User: The target is a phenylacetic acid degradation protein from Zavarzinia: MAVPQPAAAFPGFLGLIGPVRTEKPDGSHWVFSFTVGDQHLNPGGVCHGGMLMSFADHVLGTVVWEAIGYKPCSTITLNCDFATAAKPGDQVEGEATITRITKSLVFVRGQLTVRGHVVLQANGIWKVLGA

The starting design is a 90-residue minibinder: MSALDRAYDAARDIVERSYAREPGVEWEFEGEAIERRNADGEPFYEAFVKVRRRGASDDDADYYHFFLMPDGSAIHAMLMSKRTFDRARR

The two are predicted to dock like this:
């Protein structure tokens, strides 16, 4: 019997945990979201902390990638504070803000919210890959 | 084979792997892939792909904006609404 799969919109891990909305509907501002489904739940019936961290990594990393002109980058540090749980059916929204860019490192912060209430706060450092 | 051809092949491979377990899925490139340059002047390619289950409307389709290296490896992929997809292609 084939294992039930959520919609695999991307190859690899992001597809496994998706679907994850990633776009600029107005051409200027990022919209990042996913809806908590059964595949995201921990045994207690709320969104797994690892899923929230995975989504946060995507949100912050995408904003970093754009900010450095689409140069390759990778996560060095992602610190997450879990403020409240997300429940089945919740739409989790993400946002991130660059706090500093150096030659090889990008400092970024972000948060995930449900209906405007903070679920997770994040701080991160990304490495600019390359020579 | 050109870097553009490798970008097309990479996008095709990604979509085919992503939907390998879903029968009845149709997909197509929307327009030609576009060469861009990053902030260091290095080339990368954008490809636009629509994926639709047979019989489904365009509103129910999945719309991808892929970012690909000249060697065919993927940098990033975005799943977006049809409206954003159409705007991004123009």
């Amino acid at each position: 019997m084939a294992v039930p799969q959520p919609a695999a919109a991307f190859p690899g891990f992001l597809g496994l945990i998706g679907p994850v909305r990633t776009e600029k509907p107005d051409g200027s501002h990022w919209v990042f979201s996913f809806t908590v489904g059964d595949q995201h739940l921990n045994p207690g019936g709320v969104c797994h902390g690892g899923m929230l961290m995975s989504f946060a990594d995507h949100v912050l990393g995408t904003v970093v990638w754009e900010a450095i002109g689409y140069k390759p980058c990778s996560t060095i540090t992602l610190n997450c504070d879990f403020a409240t749980a997300a429940k089945p059916g919740d739409q989790v929204e993400g946002e991130a803000t660059i706090t500093r860019i150096t030659k090889s490192l990008v400092f970024v912060r972000g948060q995930l919210t449900v209906r405007g209430h903070v679920v997770l706060q994040a701080n991160g450092i990304w490495k600019v890959l390359g020579a | 084979m050109s870097a553009l051809d490798r970008a097309y092949d990479a996008a095709r491979d990604i979509v085919e792997r992503s939907y390998a377990r879903e029968p009845g899925v149709e997909w197509e490139f929307e327009g030609e892939a576009i060469e861009r340059r990053n902030a260091d002047g290095e080339p990368f390619y954008e490809a636009f792909v629509k994926v639709r289950r047979r019989g489904a409307s365009d509103d129910d389709a999945d719309y991808y904006h892929f970012f690909l290296m000249p060697d065919g490896s993927a940098i990033h992929a975005m799943l977006m609404s049809k409206r954003t997809f159409d705007r991004a292609r123009r």

How does it sit?

Reply: The binder's fourth strand pairs with target T22 through the backbone of L79, and binder S81 and T84 hydrogen-bond to target E23. Binder F67, I75 and H76 gather around W65 on a target helix, while N38, A39, D40 and F44 meet the target's G69 to K71 loop. Binder I14, Y64 and A77 rest against F10 and P11 in the target's N-terminal tail. All structures and outcomes here are model predictions, untested by experiment.

User: Binder S18, in the first helix, grazes target A8, F10 and P11. Is S to A at position 18 a gain-of-affinity substitution?

Reply: No, predicted affinity is about unchanged, so the starting design stays. Alanine only brushes target A7, and binder R17 now meets target P11. The serine hydroxyl apparently contributes little.

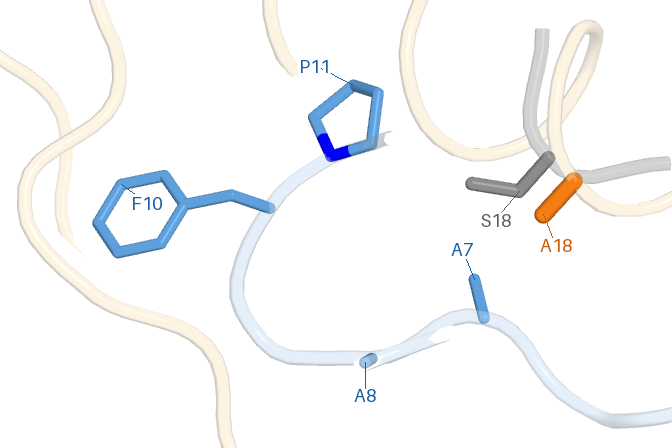
S to A at binder position 18 near target A7, A8, F10 and P11, with the old side chain gray, the new orange and target residues blue. These views use one predicted model apiece and draw its polar contacts as dashes; the text follows the consensus of the predictions, so the two can differ.

User: Binder Y64 lies against target F10, M80 against target E23, and T84 hydrogen-bonds to that glutamate. Would Y to F at position 64, M to Y at 80 and T to D at 84 leave binding unaffected?

Reply: No, predicted binding drops, and the design has no reliable placement. Aspartate would put a negative charge beside target E23, a plausible cause, though the substitutions aren't separated.

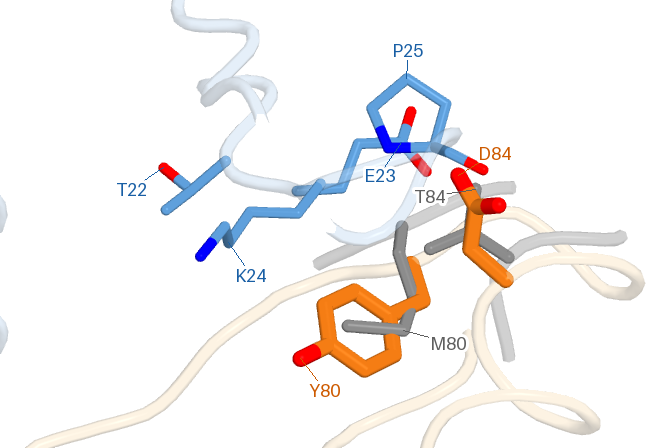
T to D at position 84 and M to Y at 80, with target T22 to P25.

User: Back to binder S18 and its faint contact with the tail. What would you expect from S to M at position 18?

Reply: Probably much stronger binding, making this the best design so far. M18 packs against target P6, and its backbone hydrogen-bonds to target A7 and A8. Binder Y19 and R21 also engage the tail, though Y64 leaves target F10. A long, flexible, nonpolar side chain likely gives this proline- and alanine-rich segment a surface that serine and alanine are too short to offer.

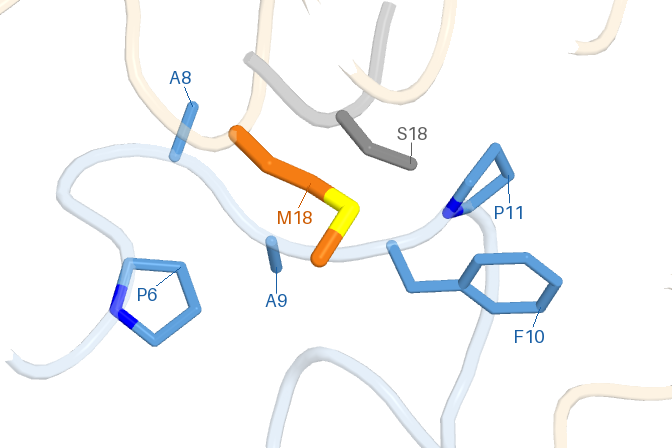
S to M at position 18, with target P6 and A8 to P11.

User: With M18 kept, binder I75 touches target W65, and R87 skims target P25 to G27. Say what I to L at position 75 and R to L at 87 do to the interaction.

Reply: They loosen it greatly in the prediction, leaving no dependable pose. Isoleucine suits strands better than leucine does, but the contacts don't reveal the cause.

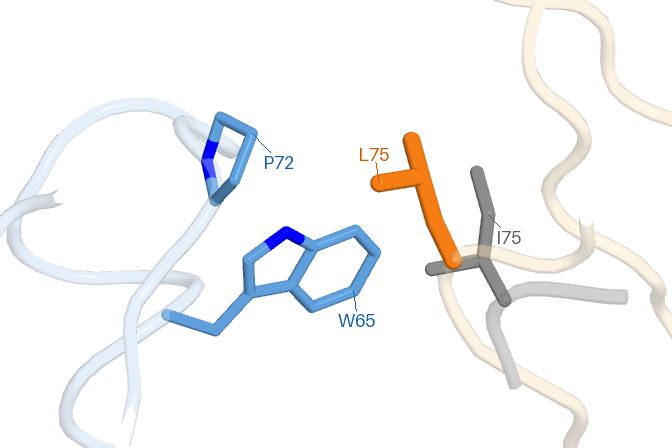
I to L at position 75, with target W65 and P72.

User: Binder M80 rests on target E23, and R83 hardly reaches target P25. Judge M to Q at position 80 with R to E at 83: does binding drop?

Reply: Yes, predicted binding drops sharply, and the complex can't be placed with confidence. Losing methionine's nonpolar surface or adding an acid near target E23 could each hurt.

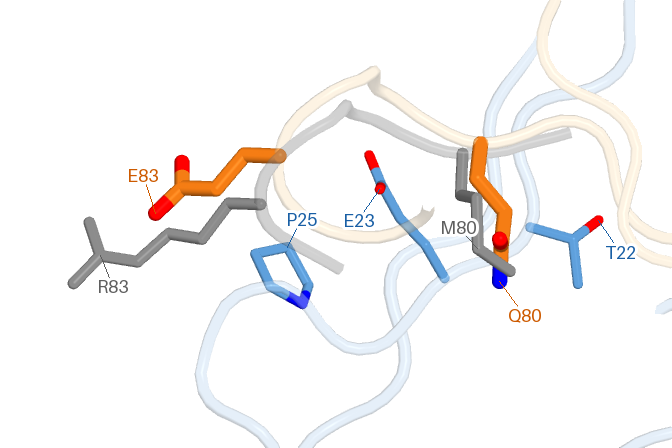
M to Q at position 80 and R to E at 83, with target T22, E23 and P25.

User: Binder E22 touches target P4, W27 has no lasting contact, and M78 lies on target T22 and W30. True or false: E to Y at position 22, W to F at 27 and M to H at 78 strengthen binding.

Reply: True, predicted binding improves, and this becomes the best design so far. The pose shifts: Y22 packs on target P11, H78 keeps methionine's partners, and F27 makes no steady contact. Binder Y64 regains target F10, while M18 leaves target P6. An aromatic ring against proline may help, but no substitution can take sole credit.

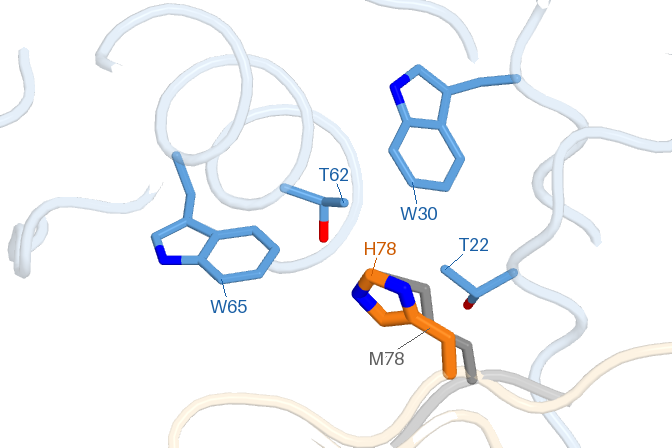
M to H at position 78, with target T22, W30, T62 and W65.

User: In that design, binder A74 has no stable contact and H76 leans on target W65. Do A to L at position 74 and H to R at 76 gain affinity?

Reply: Yes, predicted affinity improves, and both carry forward in the best design so far. The pose moves again. L74 packs on target P11, while R76 hydrogen-bonds to target T62 and lies against it and W65. Binder M18 gains a backbone bond to target A9, as Y19 and Y22 leave target P11. Leucine probably supplies nonpolar reach, and arginine both a long packing surface and a hydrogen-bond donor.

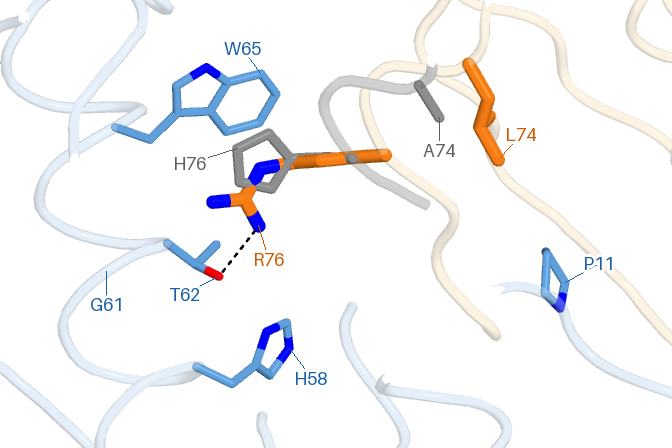
H to R at position 76 and A to L at 74, with target P11, H58, G61, T62 and W65.

User: Binder N38 contacts target Y70 and K71. Binder R53 packs on target V3 and P6 and hydrogen-bonds to P4 and Q5, which binder D60 grazes. Would N to Y at position 38, R to L at 53 and D to Q at 60 leave binding unaffected?

Reply: No, it is predicted to fall. Y38 keeps the same partners, L53 touches target M1 and P4, and Q60 bonds to the backbone of target M1 to V3. Arginine's hydrogen bonds vanish, as does binder M18's bond to target A9, so the tail may be held less favorably.

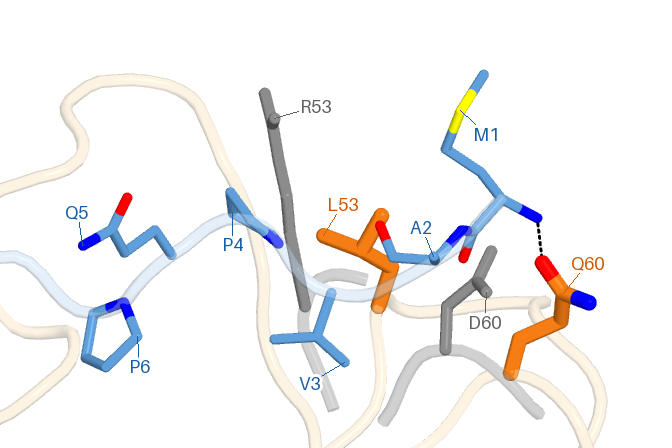
R to L at position 53 and D to Q at 60, with target M1 to P6.

User: Binder L79 pairs backbone to backbone with target T22. What would you expect from L to D at position 79?

Reply: Probably far weaker binding. The pairing disappears, D79 sits against target F10, and binder M18 loses target A9 and P11. Aspartate is a poor strand former and costly to bury beside an aromatic ring, so the side chain likely matters even though the bond uses backbone atoms.

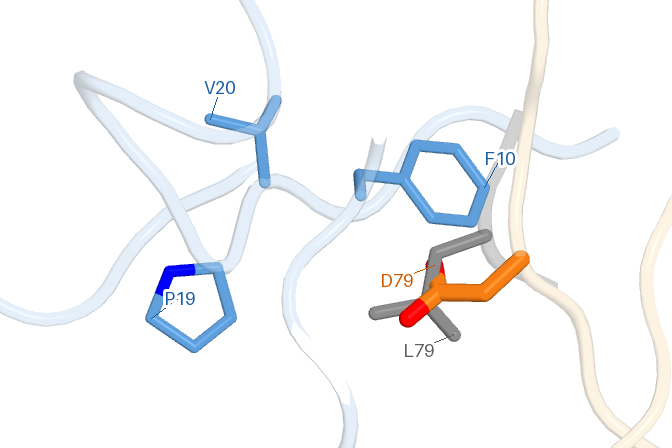
L to D at position 79, with target F10, P19 and V20.

User: Binder R76 engages target T62 and W65, and T84 hydrogen-bonds to target E23 and touches P25. Say what R to F at position 76 and T to Y at 84 do.

Reply: They greatly loosen the modelled interaction. F76 packs on target H58 and W65 but cannot bond to T62, and Y84 merely brushes target K24. Aromatic bulk seems a poor trade for these hydrogen bonds.

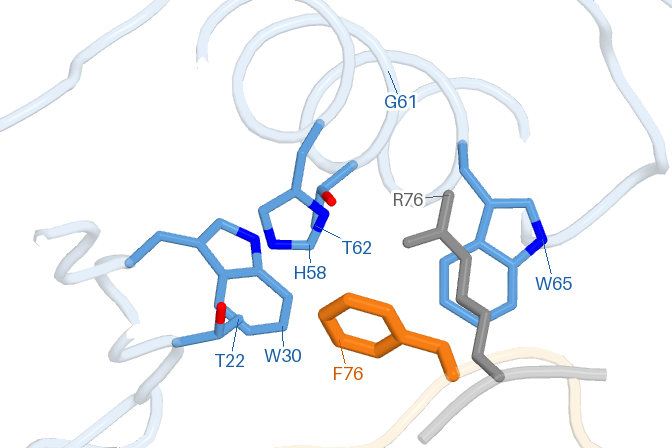
R to F at position 76, with target T22, W30, H58, G61, T62 and W65.

User: Binder R21 bonds to the backbone of target A7, G55 to that of target V3, and M80 touches target E23. Judge R to L at position 21, G to I at 55 and M to Q at 80: does binding drop?

Reply: Yes, steeply, according to the prediction. Q80 still touches target E23, but L21 only skims target A9 and I55 has no steady partner. Lost tail anchors are a likely cause, though glutamine at 80 has now appeared twice in much weaker predictions.

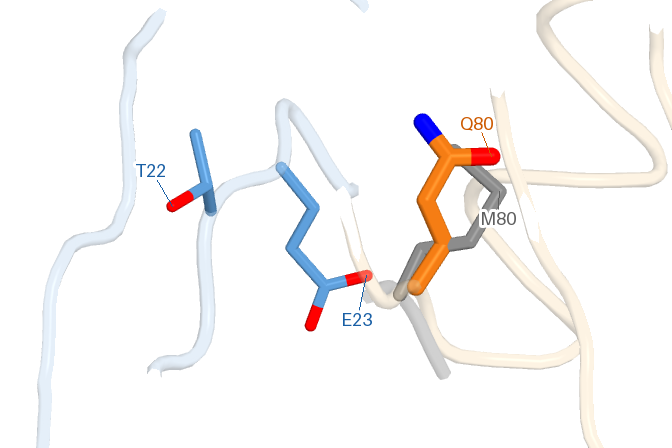
M to Q at position 80, with target T22 and E23.

User: Binder F67 packs on target W65, and R87 just reaches target P25. True or false: F to W at position 67 and R to Y at 87 strengthen binding.

Reply: False; predicted binding gets much weaker. W67 still meets target W65, and Y87 lies on target D26 and G27, yet binder R53 and G55 lose bonds to the tail. The local contacts don't explain this.

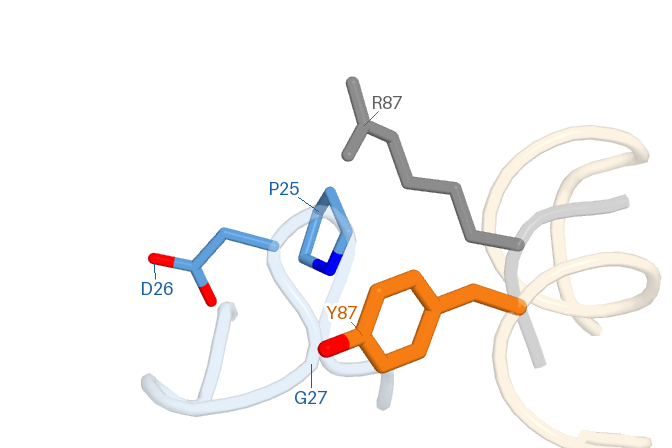
R to Y at position 87, with target P25, D26 and G27.

User: Binder M18 covers target A8 to P11, Y19 touches target A8, and S81 bonds to target E23 through backbone and side chain. Do M to H at position 18, Y to N at 19 and S to Y at 81 gain affinity?

Reply: No, they reduce predicted affinity. H18 keeps only target P11, and N19 has no lasting contact. Y81 packs on target R21 but retains only the backbone bond to E23. More polar residues probably suit the nonpolar tail less well, and serine's bond may also be missed.

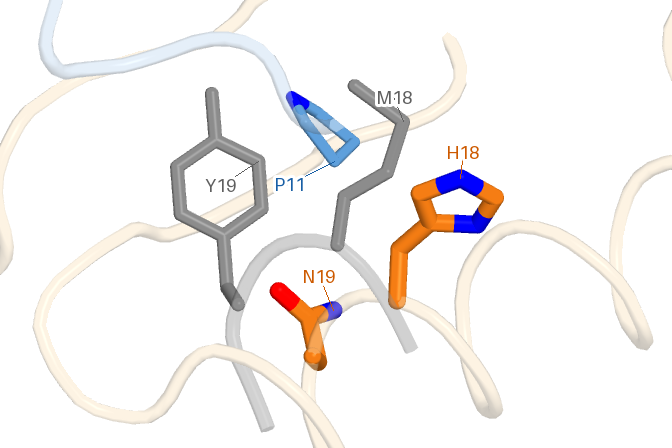
M to H at position 18 and Y to N at 19, with target P11 and the old binder laid onto the new pose.

User: Binder S57 grazes target A2, and F67 lies on target W65. Would S to W at position 57 and F to M at 67 leave binding unaffected?

Reply: No, predicted binding falls heavily, with no trustworthy pose. Losing the aromatic partner of target W65 is one possibility, but the bulky loop residue can't be excluded.

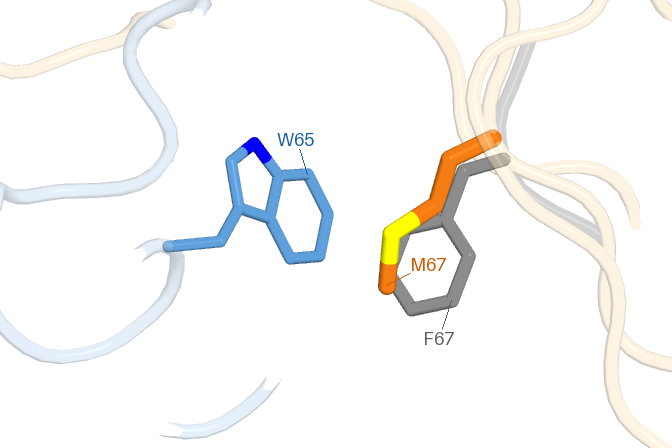
F to M at position 67, with target W65.

User: Binder M18 holds the tail, R36 has no steady contact, and N38 meets target Y70 and K71. What would you expect from M to Y at position 18, R to E at 36 and N to E at 38?

Reply: Probably much weaker binding. Y18 touches target A9 and F10 without the backbone bond, and neither glutamate finds a partner, despite target K71's positive charge. Binder Y19, R21 and Y22 also lose tail contacts, suggesting that a rigid ring fits less well than methionine, though the added acids may contribute.

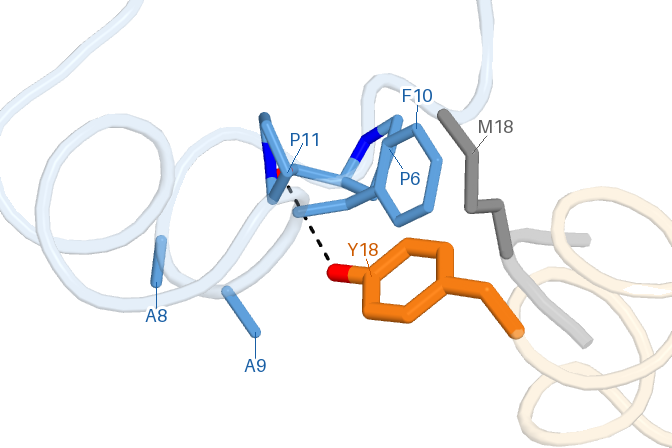
M to Y at position 18, with target P6 and A8 to P11.

User: Binder F27 now packs on target P6, and S81 bonds to target E23. Say what F to Y at position 27 and S to R at 81 do.

Reply: They loosen the predicted interaction considerably. Y27 loses the proline. R81 keeps the backbone bond to target E23 but lacks serine's side-chain bond and comes close to target R21, where like charges probably repel.

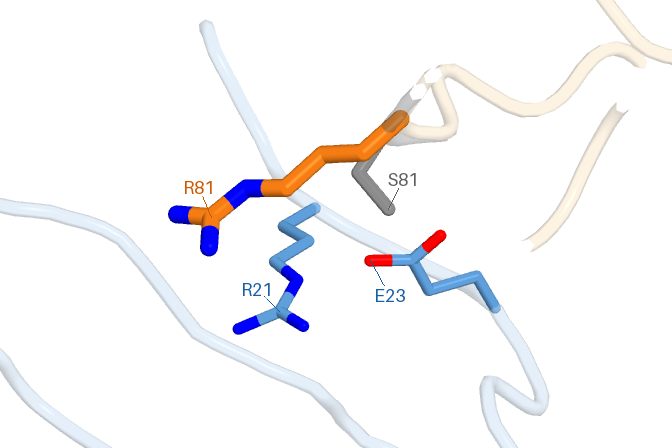
S to R at position 81, with target R21 and E23.

User: Binder S57 only skims target A2. Judge S to K at position 57: does binding drop?

Reply: No, predicted binding holds about steady, and the substitution isn't kept. K57 packs on target A2, but contact at the tail's tip seems worth little.

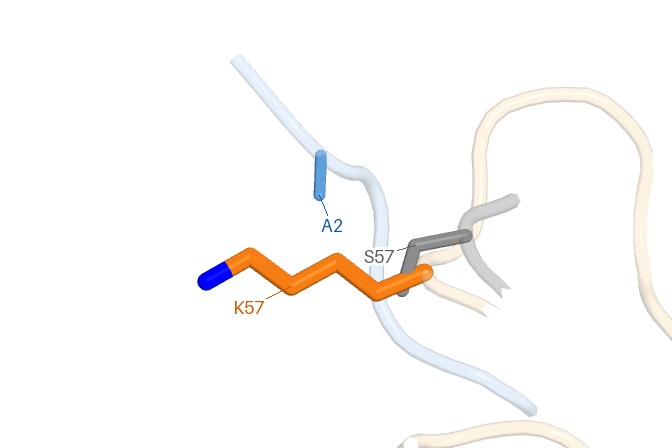
S to K at position 57, with target A2.

User: Binder R53 grips target V3 to P6, D60 brushes target Q5, and A77 touches target F10. True or false: R to K at position 53, D to S at 60 and A to D at 77 strengthen binding.

Reply: False; predicted binding is far weaker. K53 and S60 make no steady contact, and D77 lies against target L14. Lysine keeps the charge but may not replace arginine's flat, hydrogen-bonding tip, and aspartate likely suffers in nonpolar surroundings.

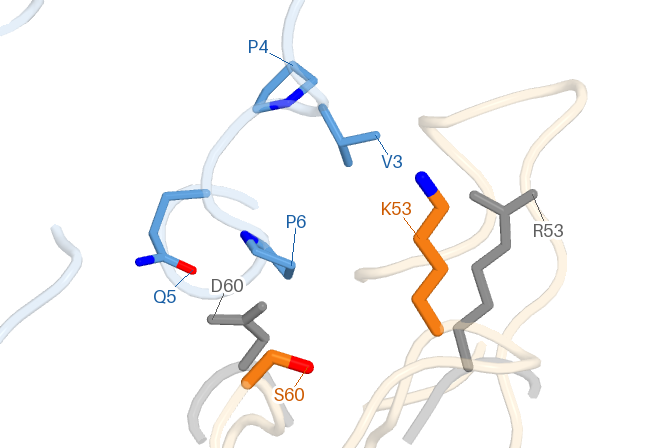
R to K at position 53 and D to S at 60, with target V3 to P6.

User: Which design is best overall, and what does this target want?

Reply: The best carries M18, Y22, F27, L74, R76 and H78, with a confidently modelled interface and far stronger predicted binding than the start: MSALDRAYDAARDIVERMYARYPGVEFEFEGEAIERRNADGEPFYEAFVKVRRRGASDDDADYYHFFLMPDGSLIRAHLMSKRTFDRARR

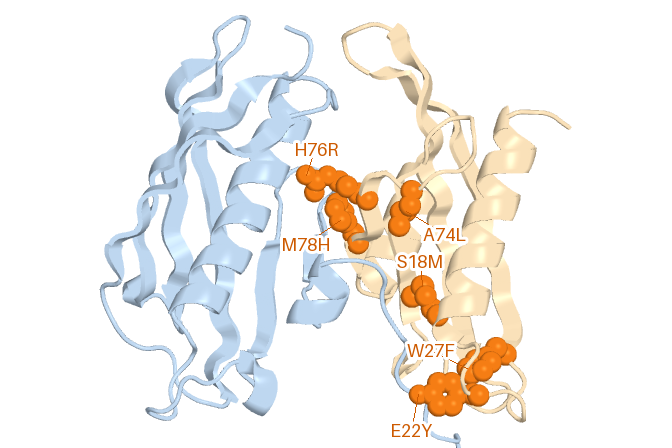
The whole final complex, with the target pale blue, the binder pale orange and side chains that differ from the start as orange spheres.

The predictions favor holding the target's tail with nonpolar packing and backbone hydrogen bonds. Flexible M at binder position 18 is the clearest single gain. Binder Y22 and F27 cover target P6, L74 covers P11, Y64 and A77 meet F10, and arginines at 21 and 53 bond to the tail's backbone.

Elsewhere they favor binder L79 pairing with target T22, H78 against W30, M80 and small hydroxyl-bearing residues at 81 and 84 beside E23, F67 against W65, and R76 reaching T62. Binder N38 to D40 and F44 hold the target's G69 to K71 loop.

They disfavor aspartate at binder position 79 most clearly. Less certainly, since these came in combinations, they argue against acids at 77 or 84, positive charge near target R21, and rings in place of binder M18, S81 or T84.